Mutations in a nanobody designed against a bacterial DUF4911 domain-containing protein

Target sequence: MYYLFYKVHNKDIAMIKFLIEAYENMMDISTIDRNLPKIQISCAKDYLDDCKAIIADLQTRFEMIKLDEPHDRSQGNY

Starting nanobody (VHH) sequence: QVQLQESGGGLVQPGGSLRLSCSASGSSISSYLMGWYRQALGKQRELVANILSKGKTVYIDSVKGRFTISRDNAKNMVYLQMNSLKPEDTAVYFCNAKGLERGGSYSVLNYWGQGTQVTVSS

A model of the two together, with the target as the first chain:
């Protein structure tokens, strides 16, 4: 399981969650810091390339700034 | 580069069925995330279904159990079988291919067809 972290805008969280949740069993999303805000997207290892394509497509529609998470050793660059 | 051509749209009664086809050319779609999206008049384009490069399928709730996406990589084709159609399914349906460009830098390849009209008339 890979974990990816992004700073987003509060106004976009609901739509981003809605779109990510369509990919149940492949991707999941949590709001982990309401003040930043910061979201966590989890991604099944076998679908990493598909997840990257979905996230990159979302970044054309929403501002999603990739964050480094201390101790996260499993993520790739996006 | 991938070119996508949809077919199979038309006018159908509620409860009816249609099968949409998407023919891809230029490159193999075997490594692509393929999908069907739809856009109703005056609305934003929305996801209907994806079929991932490894065959996993994803559907929005409103079409689960009624629509089936499939792919035939050998023929470079993607299909959407639409059963139990409702007036709410009326839209232009678009085939989509998403992939990653090779190299050290990540770049998204994102290709769209021209769309095919589906009209479900009561």
């Amino acid at each position: 399981m890979y974990y990816l972290f992004y700073k987003v805008h509060n106004k976009d969280i609901a739509m981003i969650k809605f779109l990510i949740e369509a990919y149940e069993n492949m991707m999941d999303i949590s709001t982990i810091d309401r003040n930043l805000p910061k979201i966590q997207i989890s991604c099944a290892k076998d679908y990493l390339d598909d997840c990257k394509a979905i996230i990159a497509d979302l970044q054309t529609r929403f501002e999603m700034i990739k964050l480094d998470e201390p101790h996260d050793r499993s993520q790739g660059n996006y | 580069q991938v070119q996508l051509q949809e077919s199979g749209g038309g006018l159908v009664q509620p409860g009816g069925s249609l099968r949409l086809s998407c023919s891809a050319s230029g490159s193999s779609i075997s490594s692509y995330l393929m999908g069907w999206y739809r856009q109703a008049l005056g609305k934003q384009r929305e996801l209907v279904a994806n079929i991932l490069s490894k065959g996993k399928t994803v559907y929005i709730d409103s079409v689960k159990g009624r629509f089936t996406i499939s792919r035939d990589n050998a023929k470079n084709m993607v299909y959407l079988q639409m059963n139990s159609l409702k007036p709410e399914d009326t839209a232009v349906y678009f085939c989509n291919a998403k992939g990653l460009e090779r190299g050290g830098s990540y770049s998204v390849l994102n290709y769209w067809g021209q769309g095919t009209q589906v009209t479900v008339s009561s």

The site considered here comprises the target's helical residues A22, Y23, D49 to I54, A56 and D57, together with its loop residues E24, M26, D46, Y47 and Y78. All structures and outcomes below come from a structural model, and are plausible predictions that no experiment has checked.

Numbering runs sequentially along each chain, without an antibody numbering scheme. Each round mutates the template, meaning the best nanobody so far, and is judged against it. The first template is the starting design, which the model cannot place on the target with confidence.

In round 1, due to K54H/K56S, the predicted interaction is undermined. Both mutations remove a long, positively charged side chain from CDR2. Neither the template nor the variant settles into a reliable pose, so there are no contacts to explain the difference. The template is retained.

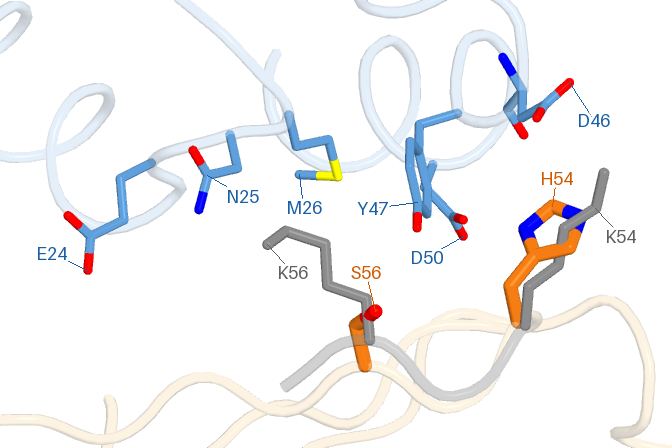
K54H/K56S near target residues M26, D46, Y47 and D50, with old side chains in gray, new ones in orange and the target's residues in blue. Each close-up shows one of several predicted models, with close polar atoms joined by dashes; some don't hold up in repeat predictions, and the text doesn't count them.

If L52F/V108G is engineered into the nanobody in round 2, the target is expected to find it a far tighter partner. A well-defined pose emerges, in which F52 of CDR2 lies against target Y23, M26, Y47, D50 and I54, while G108 of CDR3 only grazes target A56. An aromatic ring plausibly suits this patch of tyrosines and nonpolar side chains, although the round cannot divide the credit between the two mutations. The variant becomes the template.

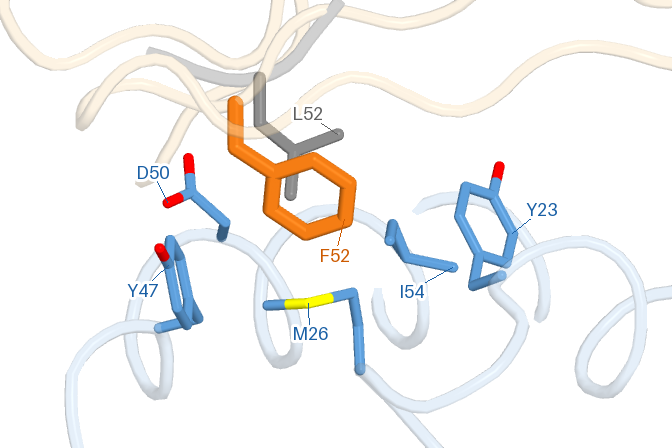
L52F among target residues Y23, M26, Y47, D50 and I54.

Round 3 modifies the nanobody through N50S, and its predicted affinity rises. In CDR2, N50 forms a hydrogen bond with target Y23, whereas the shorter serine scarcely reaches it. At the same time, the nanobody's framework residue L47 comes to rest against that tyrosine. The smaller side chain may let the surfaces fit together better, which would repay the lost bond. N50S is carried forward.

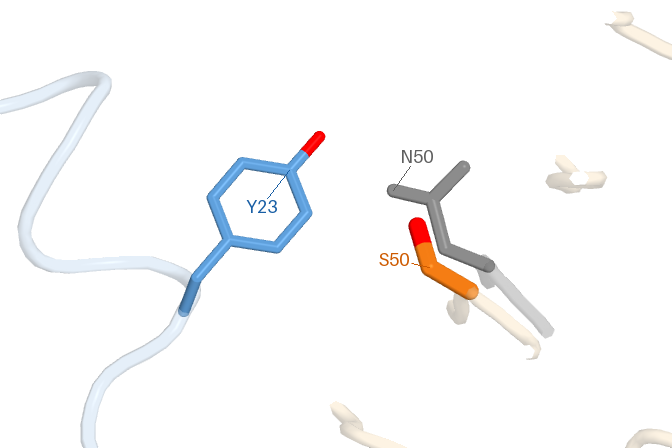
N50S beside target Y23.

In round 4, K54W/K98Y sharply lowers modelled binding. In the template, K54 of CDR2 forms a hydrogen bond with the backbone of target D46, and K98 of CDR3 lies against target D57 and makes a salt bridge with it. With bulky, uncharged rings in both places, the model no longer finds a dependable pose. Crowding or the loss of these polar contacts could be responsible, at either position. The template stands.

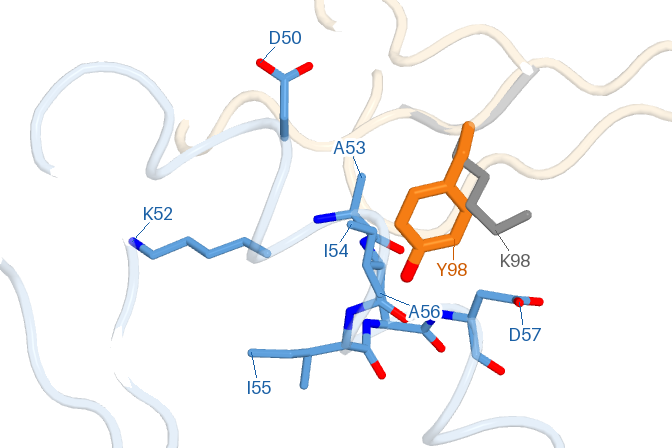
K98Y laid onto the earlier design's pose, near target residues A53, I54 and D57.

Relative to the template, L33S in round 5 makes the nanobody a poorer predicted binder. L33, in CDR1, rests on target D50 and I54, and serine keeps only the contact with D50. Nanobody V58 gains a contact with target M26, and nanobody K98 one with target I54, but these do not compensate. A small polar side chain is probably a poor neighbor for this partly nonpolar face of the helix. L33S is discarded.

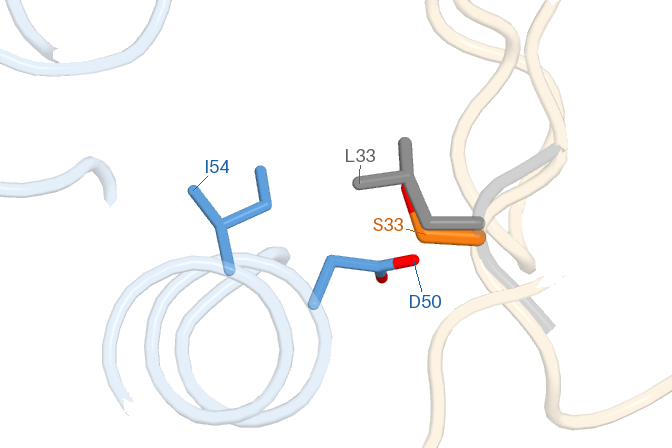
L33S beside target residues D50 and I54.

Due to V58Y/K98R, tested in round 6, the computed interaction is severely undermined. The template's V58, in CDR2, touches target Y23, and its K98 pairs with target D57, but the variant cannot be placed reliably. Arginine preserves the positive charge, so charge at position 98 is not enough to hold this variant in place. Both replacements are larger than the originals, and either may fit badly. Neither is kept.

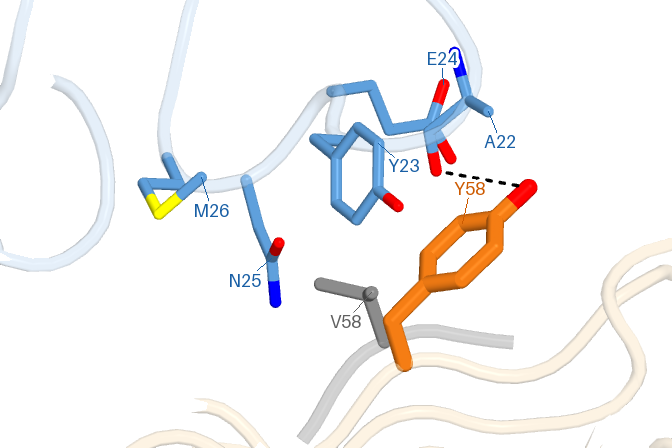
V58Y near target residues A22, Y23, E24 and M26.

If F52I/G108V is introduced in round 7, the target is predicted to find the nanobody a much looser partner. The pose becomes uncertain once isoleucine replaces the ring that spans target Y23, M26, Y47, D50 and I54, and valine returns in place of the glycine near target A56. The variant resembles the starting design in having an aliphatic residue at 52 and valine at 108, so it again leaves their effects unseparated. The template is unchanged.

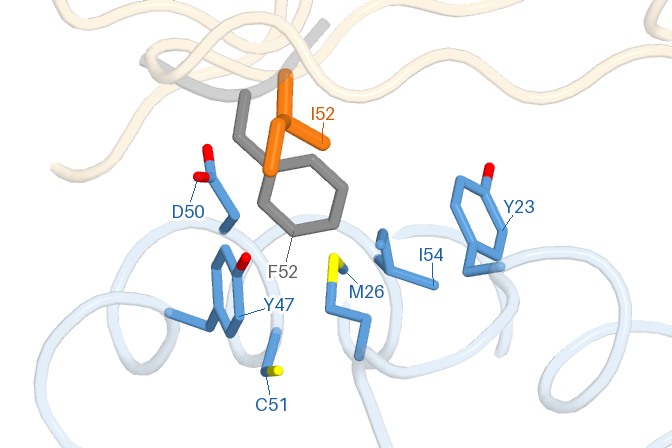
F52I among target residues Y23, M26, Y47, D50 and I54.

Round 8 alters the nanobody through G108P alone, and its expected affinity falls. Proline makes fuller contact with target A56 than glycine does, but L100, also in CDR3, loses its contact with target D49. Proline restricts the backbone where glycine leaves it flexible, so the new contact may come at the price of a less suitable loop shape. G108 stays.

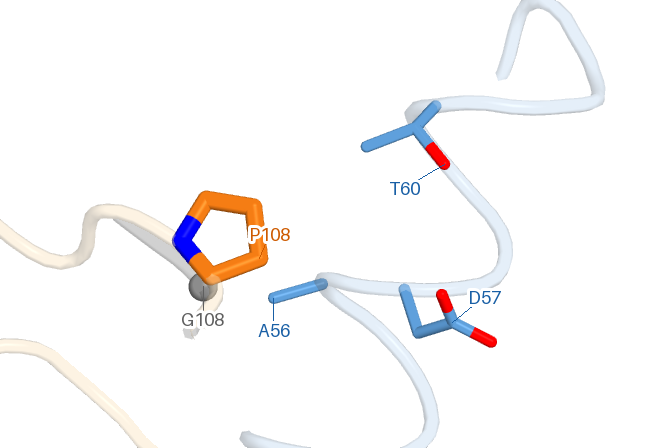
G108P near target residues A56, D57 and T60.

In round 9, V58P/K98A greatly lowers predicted binding. Valine's contact with target Y23 and lysine's salt bridge with target D57 give way to a model with no trustworthy pose. Proline could distort the strand at the end of CDR2, and alanine removes both the reach and the charge of lysine. This round cannot tell those explanations apart, and the variant is set aside.

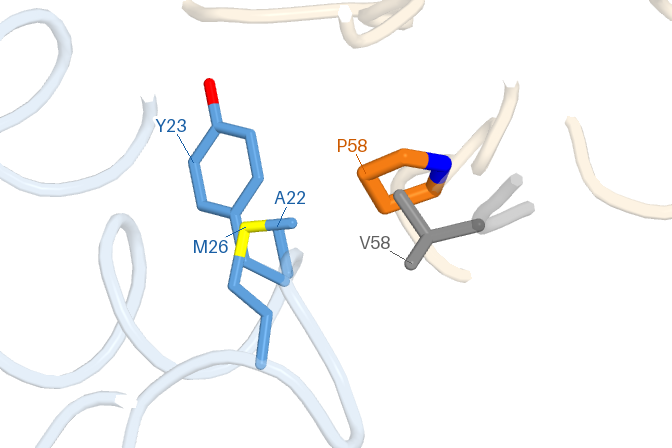
V58P near target residues A22, Y23 and M26.

Compared with the template, K98A on its own in round 10 makes the nanobody a far poorer binder in the model. The pose is again unresolved, so this mutation would suffice to account for round 9, and the effect of V58P remains unknown. Alanine can neither pair with target D57 nor extend along the helix to cover it, and the loss could reflect charge, size or both. K98 is retained.

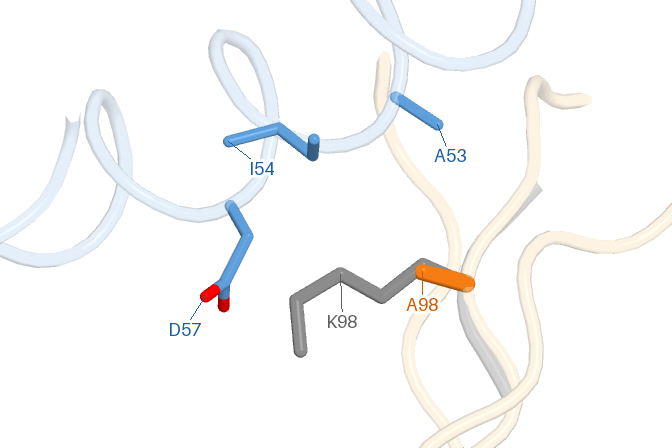
K98A laid onto the earlier design's pose, near target residues A53, I54 and D57.

Due to S50R/F52W in round 11, the modelled interaction is badly undermined. Arginine presses on target Y23, which serine only brushes. Tryptophan keeps the phenylalanine's partners and adds target C51, and nanobody K54 meets target Y47. However, nanobody L47 and V58 both leave target Y23, and framework K64 loses its salt bridge with target E24. The two large side chains may wedge that edge of the interface open. The template stands.

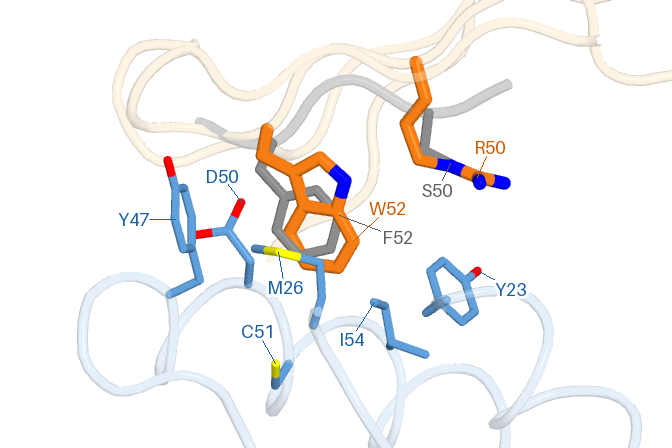
S50R/F52W among target residues Y23, M26, Y47, C51 and I54.

If L33V/K56D is engineered in for round 12, the target is expected to find the nanobody a tighter partner. Like the lysine it replaces in CDR2, D56 lies against target M26 and Y47, but it adds hydrogen bonds to Y47 through both its backbone and its side chain. V33 keeps target D50 and gives up target I54, which nanobody K98 now touches, while nanobody K54 gains target Y47.

The new hydrogen bonds are a plausible source of the gain, though neither mutation is tested alone. Valine loses the same contact as serine in round 5 but remains nonpolar, which may make it easier to tolerate. Both mutations enter the template.

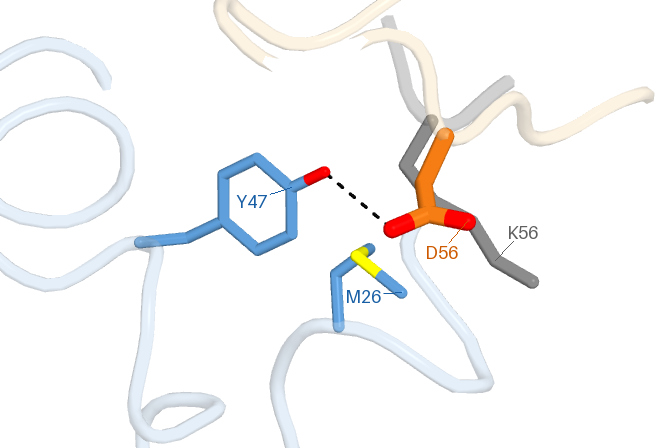
K56D beside target residues M26 and Y47.

Round 13 modifies the nanobody through S50G/D56G, and its computed affinity falls. G50 loses serine's faint touch on target Y23. G56 preserves the backbone hydrogen bond to target Y47, but loses the side-chain bond and the packing against target M26 and Y47. A new contact between nanobody L47 and target A22 does not offset this. Two glycines may leave the surface underfilled or loosen CDR2, and neither is kept.

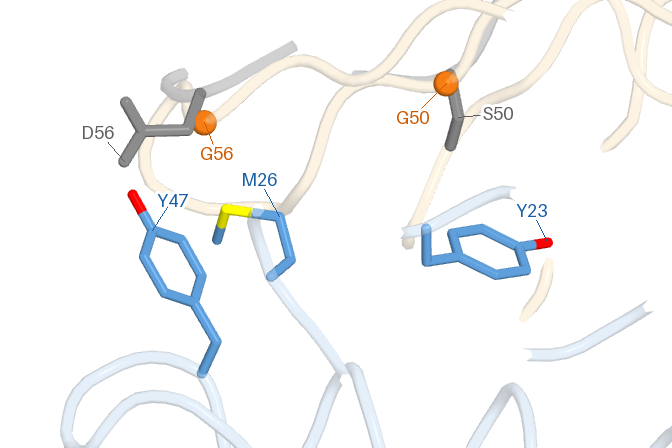
S50G/D56G near target residues Y23, M26 and Y47.

In round 14, G55A/D56S lowers predicted binding. In CDR2, A55 lacks the light contact that glycine makes with target Y47. S56 still rests on target M26 and Y47 and forms a side-chain hydrogen bond with the tyrosine, but the backbone bond is gone. Y106 of CDR3 gains a contact with target K52, to no net benefit. Either mutation may shift the CDR2 turn away from its preferred geometry. The template is retained.

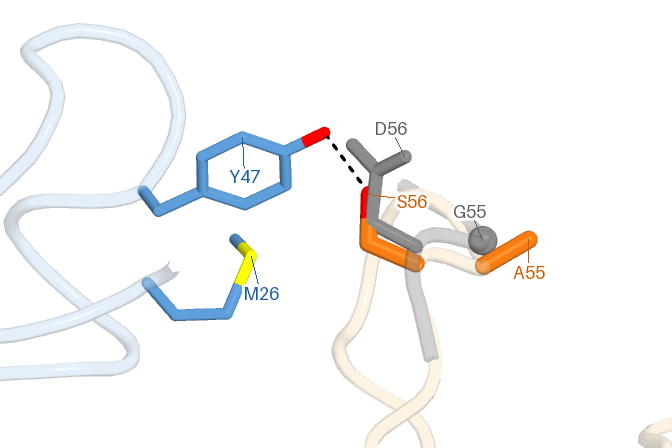
G55A/D56S beside target residues M26 and Y47.

Relative to the template, F52A in round 15 makes the nanobody a much poorer predicted binder. Alanine still touches target M26 and Y47 but cannot reach target Y23, D50 or I54. Its neighbors suffer too: nanobody K54 leaves target Y47, and nanobody D56 loses both target M26 and its backbone bond to target Y47. This single mutation suggests that the ring fills the patch and also helps to seat the rest of CDR2. F52 stays.

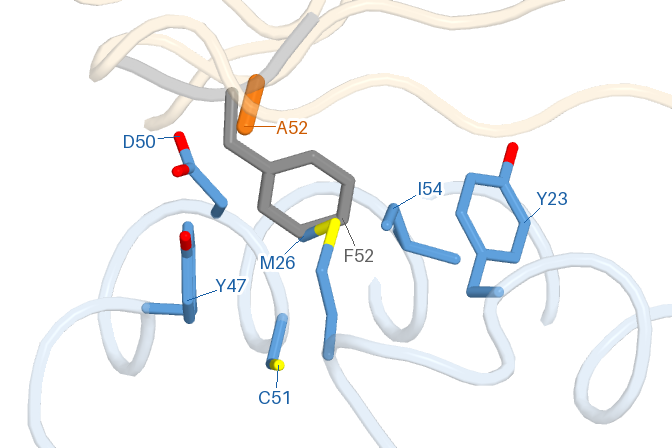
F52A among target residues Y23, M26, Y47, D50 and I54.

With S53T/K98L in round 16, the predicted interaction is essentially undisturbed. T53, in CDR2, preserves serine's backbone and side-chain hydrogen bonds to target D50 and also packs against it. L98 covers target I54 and D57 as lysine does, without the salt bridge. That bridge therefore seems dispensable in this setting, and alanine may have suffered mainly from its size. However, threonine could be masking a cost, and the template has changed since round 10. The variant is not adopted.

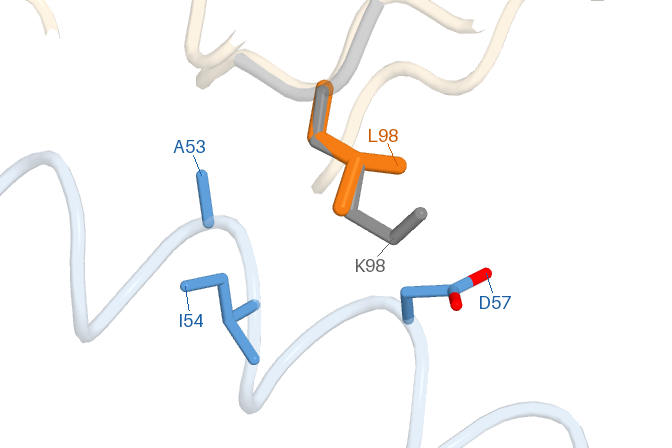
K98L near target residues A53, I54 and D57.

If F52Y/N110S is introduced in round 17, the target is predicted to find the nanobody a far looser partner. Tyrosine touches the same target residues as phenylalanine, and S110 in CDR3 keeps asparagine's hydrogen bond to target D57. The only evident loss is the backbone bond from nanobody D56 to target Y47, which hardly explains so large a drop. The added hydroxyl may be awkward to bury, but N110S cannot be excluded as the cause. The template stands.

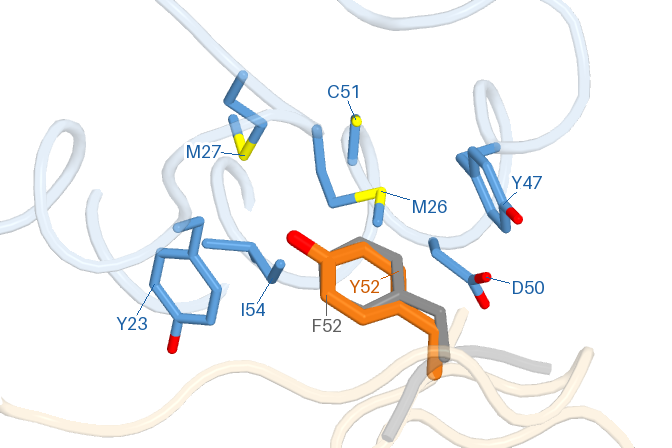
F52Y among target residues Y23, M26, M27, Y47 and I54.

The best design overall is the template from round 12, which carries L33V/N50S/L52F/K56D/V108G. It has a confidently modelled interface and is predicted to bind far better than the starting design.

Final nanobody sequence: QVQLQESGGGLVQPGGSLRLSCSASGSSISSYVMGWYRQALGKQRELVASIFSKGDTVYIDSVKGRFTISRDNAKNMVYLQMNSLKPEDTAVYFCNAKGLERGGSYSGLNYWGQGTQVTVSS

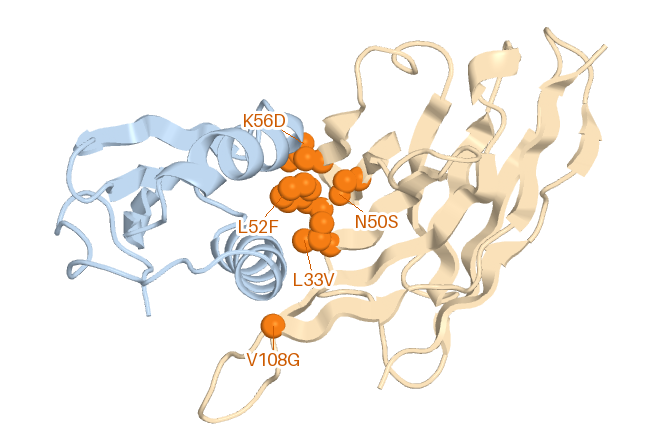
The final complex, with the target in pale blue, the nanobody in pale orange and the side chains that differ from the start as orange spheres.

For this target, the predictions favor an interface centered on CDR2, with phenylalanine at nanobody position 52 against target Y23, M26, Y47, D50 and I54. Around it they favor a small hydroxyl-bearing residue at 53 to bond with target D50, and G55 with D56 to engage target Y47. A small serine at 50 appears to leave room for nanobody Y37, L47 and V58 to meet target Y23. Nearby, nanobody K64 pairs with target E24, although nanobody D61 places a like charge close to the same residue, a possible liability that remains untested.

Along the target's helix, the predictions favor a nonpolar residue at nanobody position 33, and a side chain at 98 long enough to cover target I54 and D57, such as lysine or possibly leucine. Glycine is preferred at 108. In the rest of CDR3, L100 lies on target D49, K52 and A53, Y106 rests on target Y78, and N110 bonds with target D57.

The clearest mutations to avoid, each computed to weaken binding on its own, are alanine at 52 or 98, serine at 33 and proline at 108. Isoleucine, tryptophan or tyrosine at 52, arginine or glycine at 50, glycine or serine at 56, and bulky residues at 54, 58 or 98 also appear in poorer designs, but only alongside other mutations, so the evidence against each is less direct.